The target was the copper chaperone PCu(A)C from unclassified Ignavibacteria. The site was a methionine-rich surface of strands and neighbouring loops, and the binder was a 112-residue nanobody. All structures and effects on binding were computed by a model rather than measured.

Target sequence: MKFLLAVISLFFIQPDTIEIENAWIRNASTGMTTALFFDIINNGGKADTLSKVECSAAEIVQIHETFEDGDMMGMREVEAVIIEAHSTFSFKPMHHHVMLIKLKKDLKEGDKVDVVLQFNKAGKIKLQAEVKKMTMGKMKKNMH

Starting nanobody: EVQLVESGGGLVQAGGSLRLSCVASGIKSRLPVMAWYRQPPGNERDWVATIVGRITTYADSVKGRFTVSRDNAKNTLYLQMNSLEPEDTATYYCWDFFRDIWGQGTLVTVSS

Predicted starting complex, target first:
């Protein structure tokens, strides 16, 4: 029994899994658009693919990437993101991100939002993203 | 660096129309996630409308009256405001979501 449990535990904790860290969403109100960010850690020996993100807080959910086109930078929707073996792939501002378009409710600082990431090999991973306040930058009195 | 400059504000009678422009300059002018905000006198800044690629969303108070659009060739975001009401009086700002950059604003005054 001890030896069998140890073998089962080794299979459960082997680094052949996808882990998600630092999931957060910029605060926003009903009807607005915001973005979801996180780090994907592929501890496994094979590449995997993030193919879908689900978040019931928004009407439209899209994975976007930043690209360069000559001297221009832009963003576009992508259908999937490949996460290489033994790598970390970060979704962060000005890189890949998940757009949450037309929010169904207010997302206030401190709220936890349910998110599902769907991977081709690892399957569905459920997590909660923390809503964080977006700094609006410094503004002069006459600009507000 | 990228700068946003709003224009097209002014004095208009209730029921009238205005079109605001927001010109992006500096470099890399494709800003696929942009928004319009407004700040009524003595109040907090309120969200008006957002554009993400071709998808537009609007605050309930302006839906059906305001339309956001853009002209990528001119690096310009527009806000067409129809059926204006005195409550629409505000300084209107355009905003780039990811760079967190604001324009200086353009004043719209709607008189009864």
């Amino acid at each position: 029994m001890k030896f069998l449990l140890a073998v089962i535990s080794l299979f459960f904790i082997q680094p052949d899994t996808i882990e998600i860290e630092n999931a957060w969403i910029r605060n926003a109100s009903t009807g607005m658009t915001t973005a979801l960010f996180f780090d994907i850690i592929n501890n496994g020996g094979k590449a995997d693919t993030l193919s879908k993100v689900e978040c019931s807080a928004a009407e439209i959910v899209q994975i976007h990437e930043t690209f360069e086109d000559g001297d221009m930078m832009g963003m576009r929707e992508v259908e999937a993101v490949i996460i290489e073996a033994h790598s970390t792939f970060s979704f962060k501002p000005m890189h890949h991100h998940v757009m949450l378009i037309k929010l169904k409710k207010d997302l206030k600082e401190g709220d936890k939002v349910d998110v599902v990431l769907q991977f081709n090999k690892a399957g569905k991973i459920k997590l909660q993203a923390e809503v964080k306040k977006m700094t609006m930058g410094k503004m002069k009195k006459n600009m507000h | 660096e990228v700068q946003l400059v709003e224009s097209g504000g002014g004095l208009v009678q209730a029921g009238g129309s205005l079109r605001l422009s927001c010109v992006a300059s500096g470099i890399k002018s494709r800003l696929p996630v942009m928004a319009w905000y407004r700040q009524p006198p003595g109040n907090e800044r309120d969200w008006v409308a957002t554009i993400v690629g071709r998808i537009t969303t609007y605050a309930d108070s302006v839906k059906g009256r305001f339309t956001v659009s853009r002209d990528n060739a001119k690096n310009t975001l527009y806000l067409q405001m129809n059926s204006l009401e005195p409550e629409d009086t505000a300084t209107y700002y355009c905003w780039d979501f990811f760079r967190d950059i604001w324009g200086q604003g353009t004043l719209v005054t709607v008189s009864s």

Residues are numbered sequentially along each chain, without an antibody numbering scheme. At the start, the binder's CDR1 lay against target D71, M72, M75 and M99, and its CDR2 against target T33, I60, I101 and K102. In CDR3, F97 met target R26, T34 and A35, with F98 beside target M75 and M94. Framework residues covered loops around target M32 and M139. Each trial made one substitution in the best design so far, called the reference, and was compared with it.

Trial 1 made F98L in CDR3, and the design was predicted to bind far better. The phenylalanine had touched target F37, M75, M94 and H97. Leucine kept both methionines but exchanged the aromatic partners for target T66, M73 and G74. Next door, binder F97 gained target M75 and M99 while losing its backbone hydrogen bond to target R26. The smaller, branched side chain may have let both CDR3 residues settle among the methionines. F98L was carried forward.

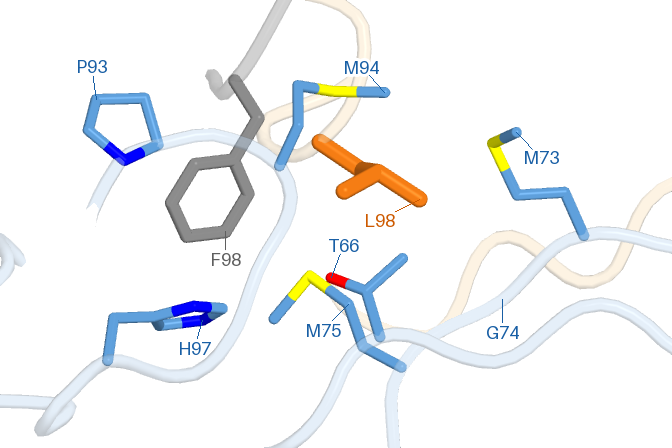
F98L, with the old side chain in gray, the new one in orange, and target residues including T66, M73, M75 and M94 in blue. Here and below, any dashes link polar atoms that lie close in one sampled model; some don't hold up in repeat predictions, and the text doesn't count them.

With G53S in CDR2, trial 2 gave a design predicted to bind worse. Neither residue had a lasting contact with the target, so the contacts did not explain this. Glycine allows backbone angles that other residues adopt poorly, which may have mattered in this loop. G53 stayed.

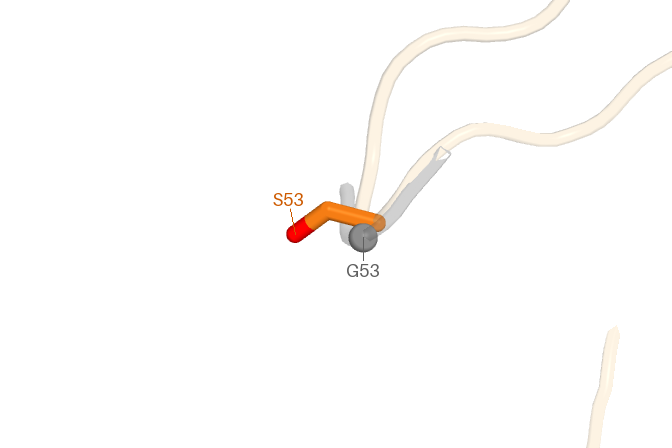
G53S, with no target residue near enough to be drawn.

Trial 3 tested S29Y in CDR1, and predicted binding worsened. Serine had only grazed target M73, and tyrosine did no more. The large ring apparently added bulk without finding a surface to bury itself against, and the reference kept S29.

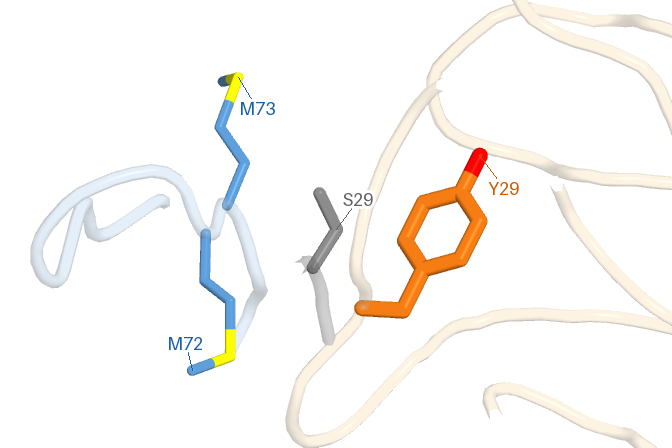
S29Y beside target M72 and M73.

In trial 4, the CDR2 substitution I55W made predicted binding far worse. Isoleucine had rested against both I60 and I101 of the target, whereas tryptophan held only I60. New contacts elsewhere, from binder R45 to target M136 and binder W95 to target M134, did not compensate. A broad, rigid ring probably fitted this aliphatic patch poorly. I55 was retained.

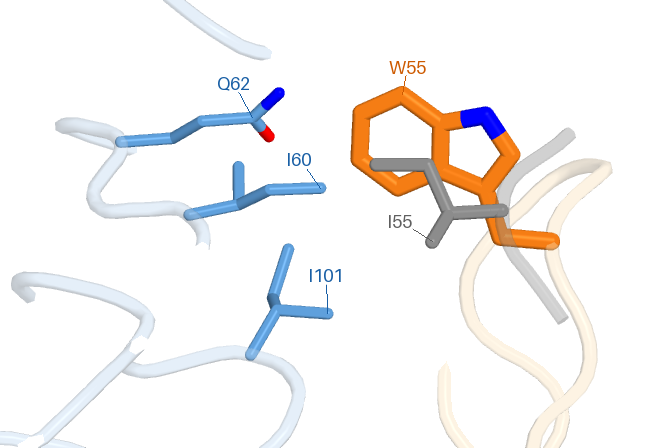
I55W with target I60, Q62 and I101.

Trial 5 introduced F97I in CDR3, a variant predicted to bind far worse. In the reference, the ring lay against target A35, M75, H97 and M99. Isoleucine lost this packing, made only a backbone hydrogen bond to target R26, and the nanobody shifted. Some contacts appeared, including a salt bridge from binder R30 to target D69, but binder V33, I55 and L98 lost target M75, I60 and M94, respectively. The shorter side chain seemed unable to anchor the loop as the ring had, and F97 stayed.

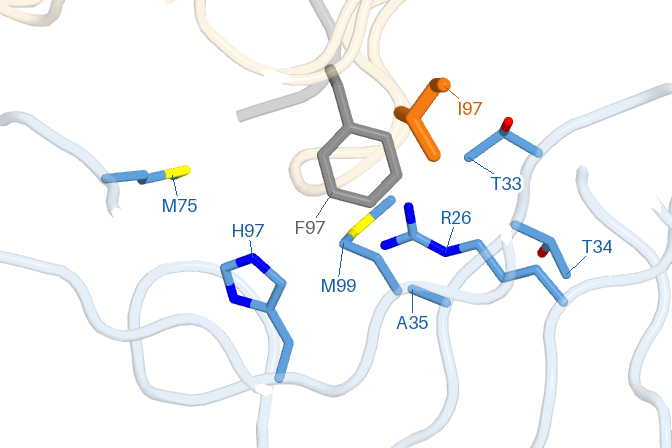
F97I among target R26, A35, M75, H97 and M99.

The design in trial 6 carried P32L in CDR1 and was predicted to bind worse. Both proline and leucine touched target M75, and binder V52 gained target M99, so the contacts offered no clear cause. Leucine may have been too bulky so close to the target strand. The reference was unchanged.

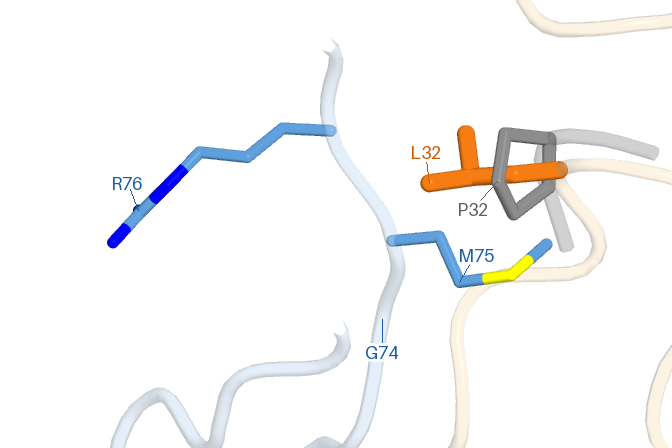
P32L next to target G74, M75 and R76.

For trial 7, L98M in CDR3, the prediction was worse binding. Methionine preserved leucine's contacts with target M73, G74, M75 and M94 but missed T66, while binder V52 gained target M99. The two side chains are similar in size, but the flexible, unbranched one perhaps filled this space less snugly. L98 remained.

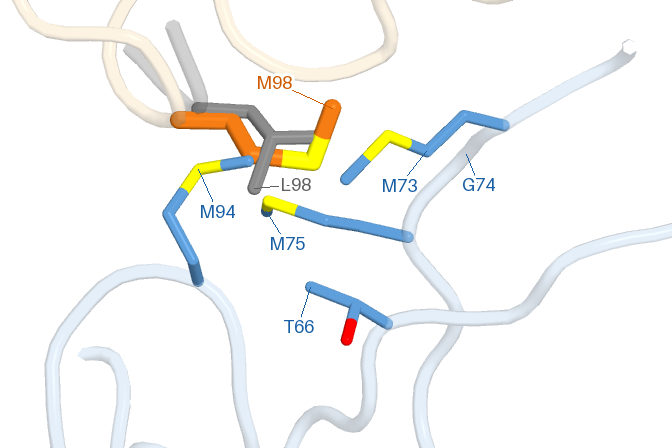
L98M with target T66, M73, G74, M75 and M94.

Trial 8 made R99L in CDR3, and this design was predicted to bind better. Arginine had been leaning on target M73 in the reference, and leucine did the same, plausibly offering that nonpolar side chain a partner without the cost of partly burying a charge. Elsewhere, binder I27 reached target M73 and binder Y37 reached target M136. Binder R30 lost target M72 but gained a backbone hydrogen bond with target M75. R99L joined F98L in the reference.

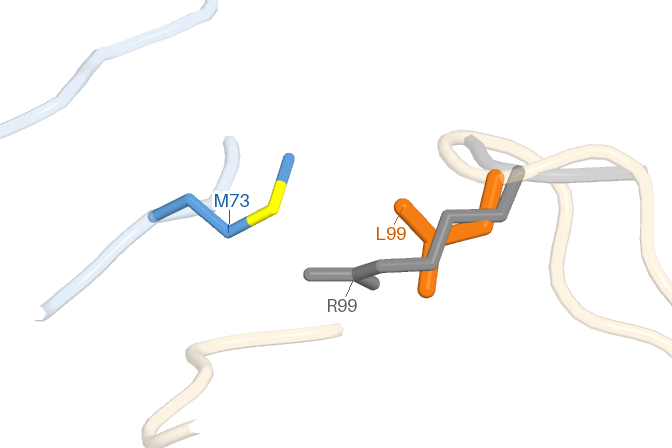
R99L beside target M73.

Predicted binding in trial 9, with F97K in CDR3, was worse. Lysine still reached target M99 and formed a hydrogen bond to target H97, but it gave up target A35 and M75, and binder W102 lost target G137. Its long chain seemed to replace part of the ring's packing, with the polar bond falling short of replacing the rest. The substitution was dropped.

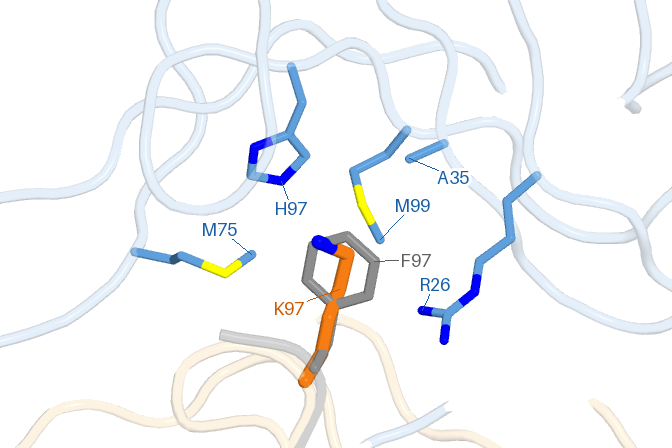
F97K with target R26, A35, M75, H97 and M99.

Trial 10 placed R30I in CDR1 and left predicted binding about the same. Both residues touched target F67 and made backbone-to-backbone hydrogen bonds with target M73 and M75. Isoleucine added target M72 and removed a positive charge near target R76, without a net benefit. This suggested that the position worked largely through its backbone. The reference kept R30.

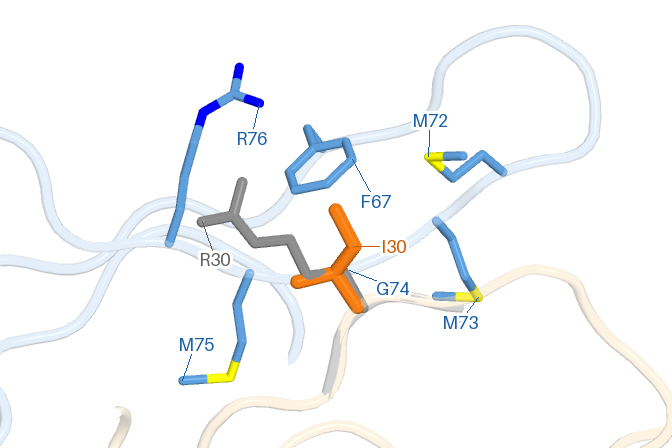
R30I alongside target F67, M72, M73, M75 and R76.

In trial 11, the CDR3 variant F97L was predicted to bind far worse. Leucine exchanged all the ring's partners for target T34 and a backbone hydrogen bond to target R26, and the nanobody moved. Despite some new contacts, binder I27 lost target M73, and binder K28 lost both target M72 and its backbone bond with target M73. As with isoleucine, hydrophobicity was not enough. Reach probably mattered, since lysine, which still touched target M99, had cost less. F97 was retained.

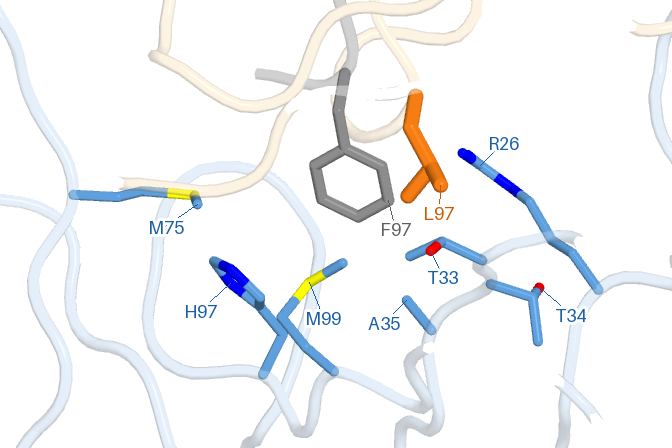
F97L among target R26, T34, A35, M75 and M99.

Trial 12 brought P32S into CDR1, and the result was predicted to bind better. Proline had touched only target M75. Serine kept that contact, added target G74 and hydrogen-bonded to the backbone of M75. Binder R30 gained a salt bridge with target D69 and packing against target M72 and M73, though it lost its backbone bond with M75. Binder I27 and F97 also lost target M73 and M75, respectively. Given leucine's result here, a small residue able to bond to the strand seemed the better match. P32S was carried forward with F98L/R99L.

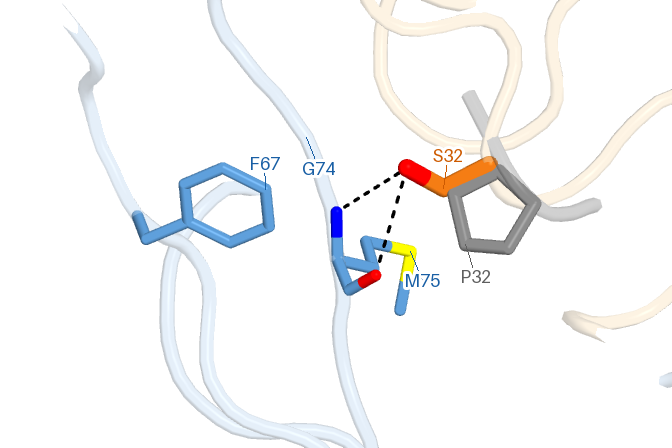
P32S next to target F67, G74 and M75.

When trial 13 made I55M in CDR2, predicted binding became worse. Methionine touched the same target residues, I60 and I101, so the contacts alone gave no explanation. Taken with the tryptophan result, it suggested a preference for isoleucine's compact, branched shape. I55 stayed.

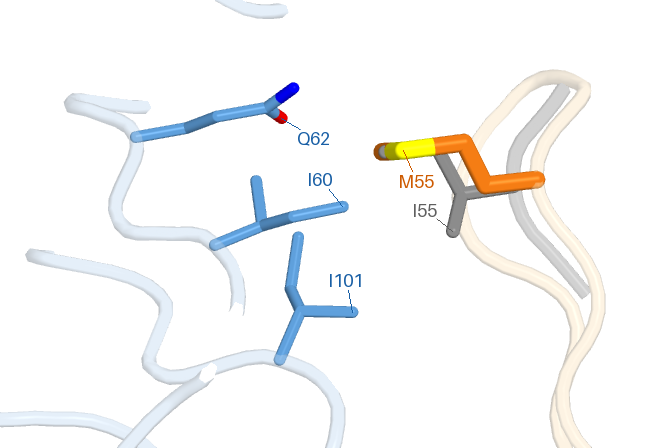
I55M with target I60, Q62 and I101.

Trial 14 tested R30W in CDR1, a design predicted to bind about as well as the reference. Tryptophan kept the packing on target F67, M72, M73 and G74 and the backbone bond with M73. The salt bridge to target D69 disappeared, and binder Y93 and W102 lost target M139. Such tolerance again suggested that backbone pairing and general packing mattered more here than charge. The substitution was not kept.

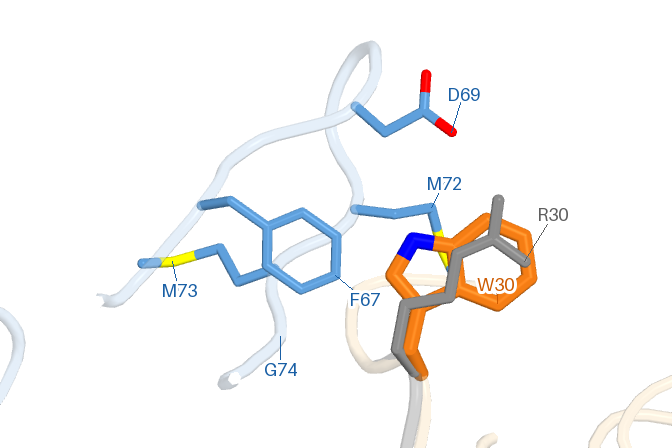
R30W alongside target F67, D69, M72, M73 and G74.

Trial 15 repeated L98M, now in the presence of P32S/R99L, and predicted binding was essentially unchanged. Methionine held target M73, G74 and M75 but lost T66 and M94. The contacts did not explain why this cost less than in trial 7, though the difference suggested that a substitution's effect can depend on the surrounding sequence. L98 remained.

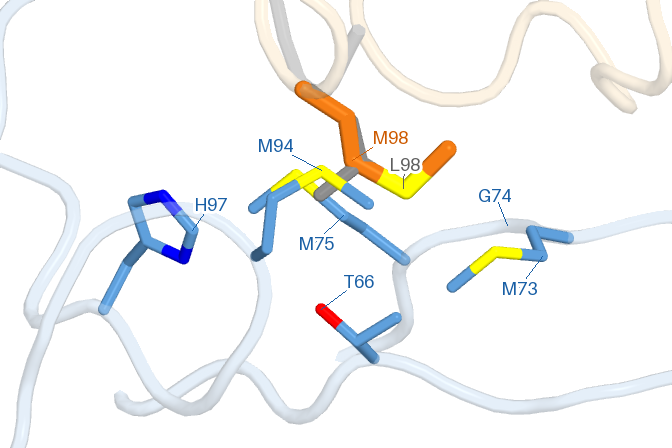
L98M among target T66, M73, G74, M75, M94 and H97.

The best design overall was P32S/F98L/R99L. It was predicted to bind far better than the starting nanobody, and its interface was modelled with confidence.

Final nanobody: EVQLVESGGGLVQAGGSLRLSCVASGIKSRLSVMAWYRQPPGNERDWVATIVGRITTYADSVKGRFTVSRDNAKNTLYLQMNSLEPEDTATYYCWDFLLDIWGQGTLVTVSS

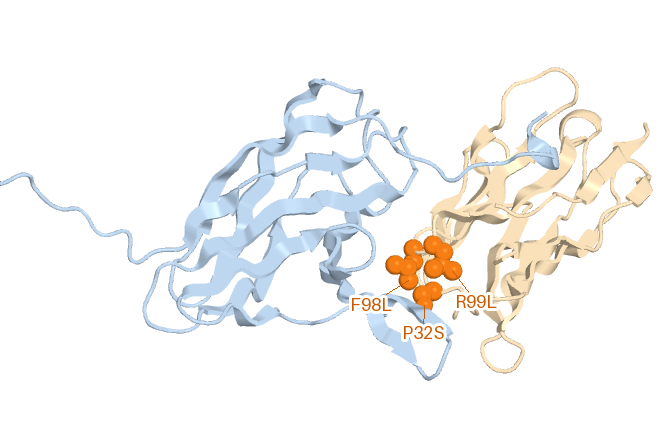
The whole final complex, with the target in pale blue, the binder in pale orange and the side chains that differ from the start as orange spheres.

Against this target, the predictions favored a hydrophobic CDR3 with particular shapes. Binder position 97 did best with phenylalanine reaching target A35 and M99. Position 98 suited leucine, lying against target T66, M73 to M75 and M94, and position 99 did better with leucine than with charged arginine. In CDR2, the favored residues were a compact isoleucine at 55, against target I60 and I101, and glycine at 53.

In CDR1, the predictions favored close pairing with the target strand around M73 to M75, through backbone bonds from binder positions 28 and 30 and a small hydrogen-bonding serine at 32. Position 30 accepted arginine, isoleucine or tryptophan. Binder W47, W95 and W102 covered methionines in the target's loops, although they were never varied.

The substitutions most worth avoiding, by these predictions, were isoleucine or leucine at binder position 97 and tryptophan at 55, along with a return to phenylalanine at 98. Lysine at 97, methionine at 55, serine at 53 and added bulk at 29 or 32 were also disfavored. Even on this methionine-rich surface, a nonpolar side chain appeared to help only where its shape fitted.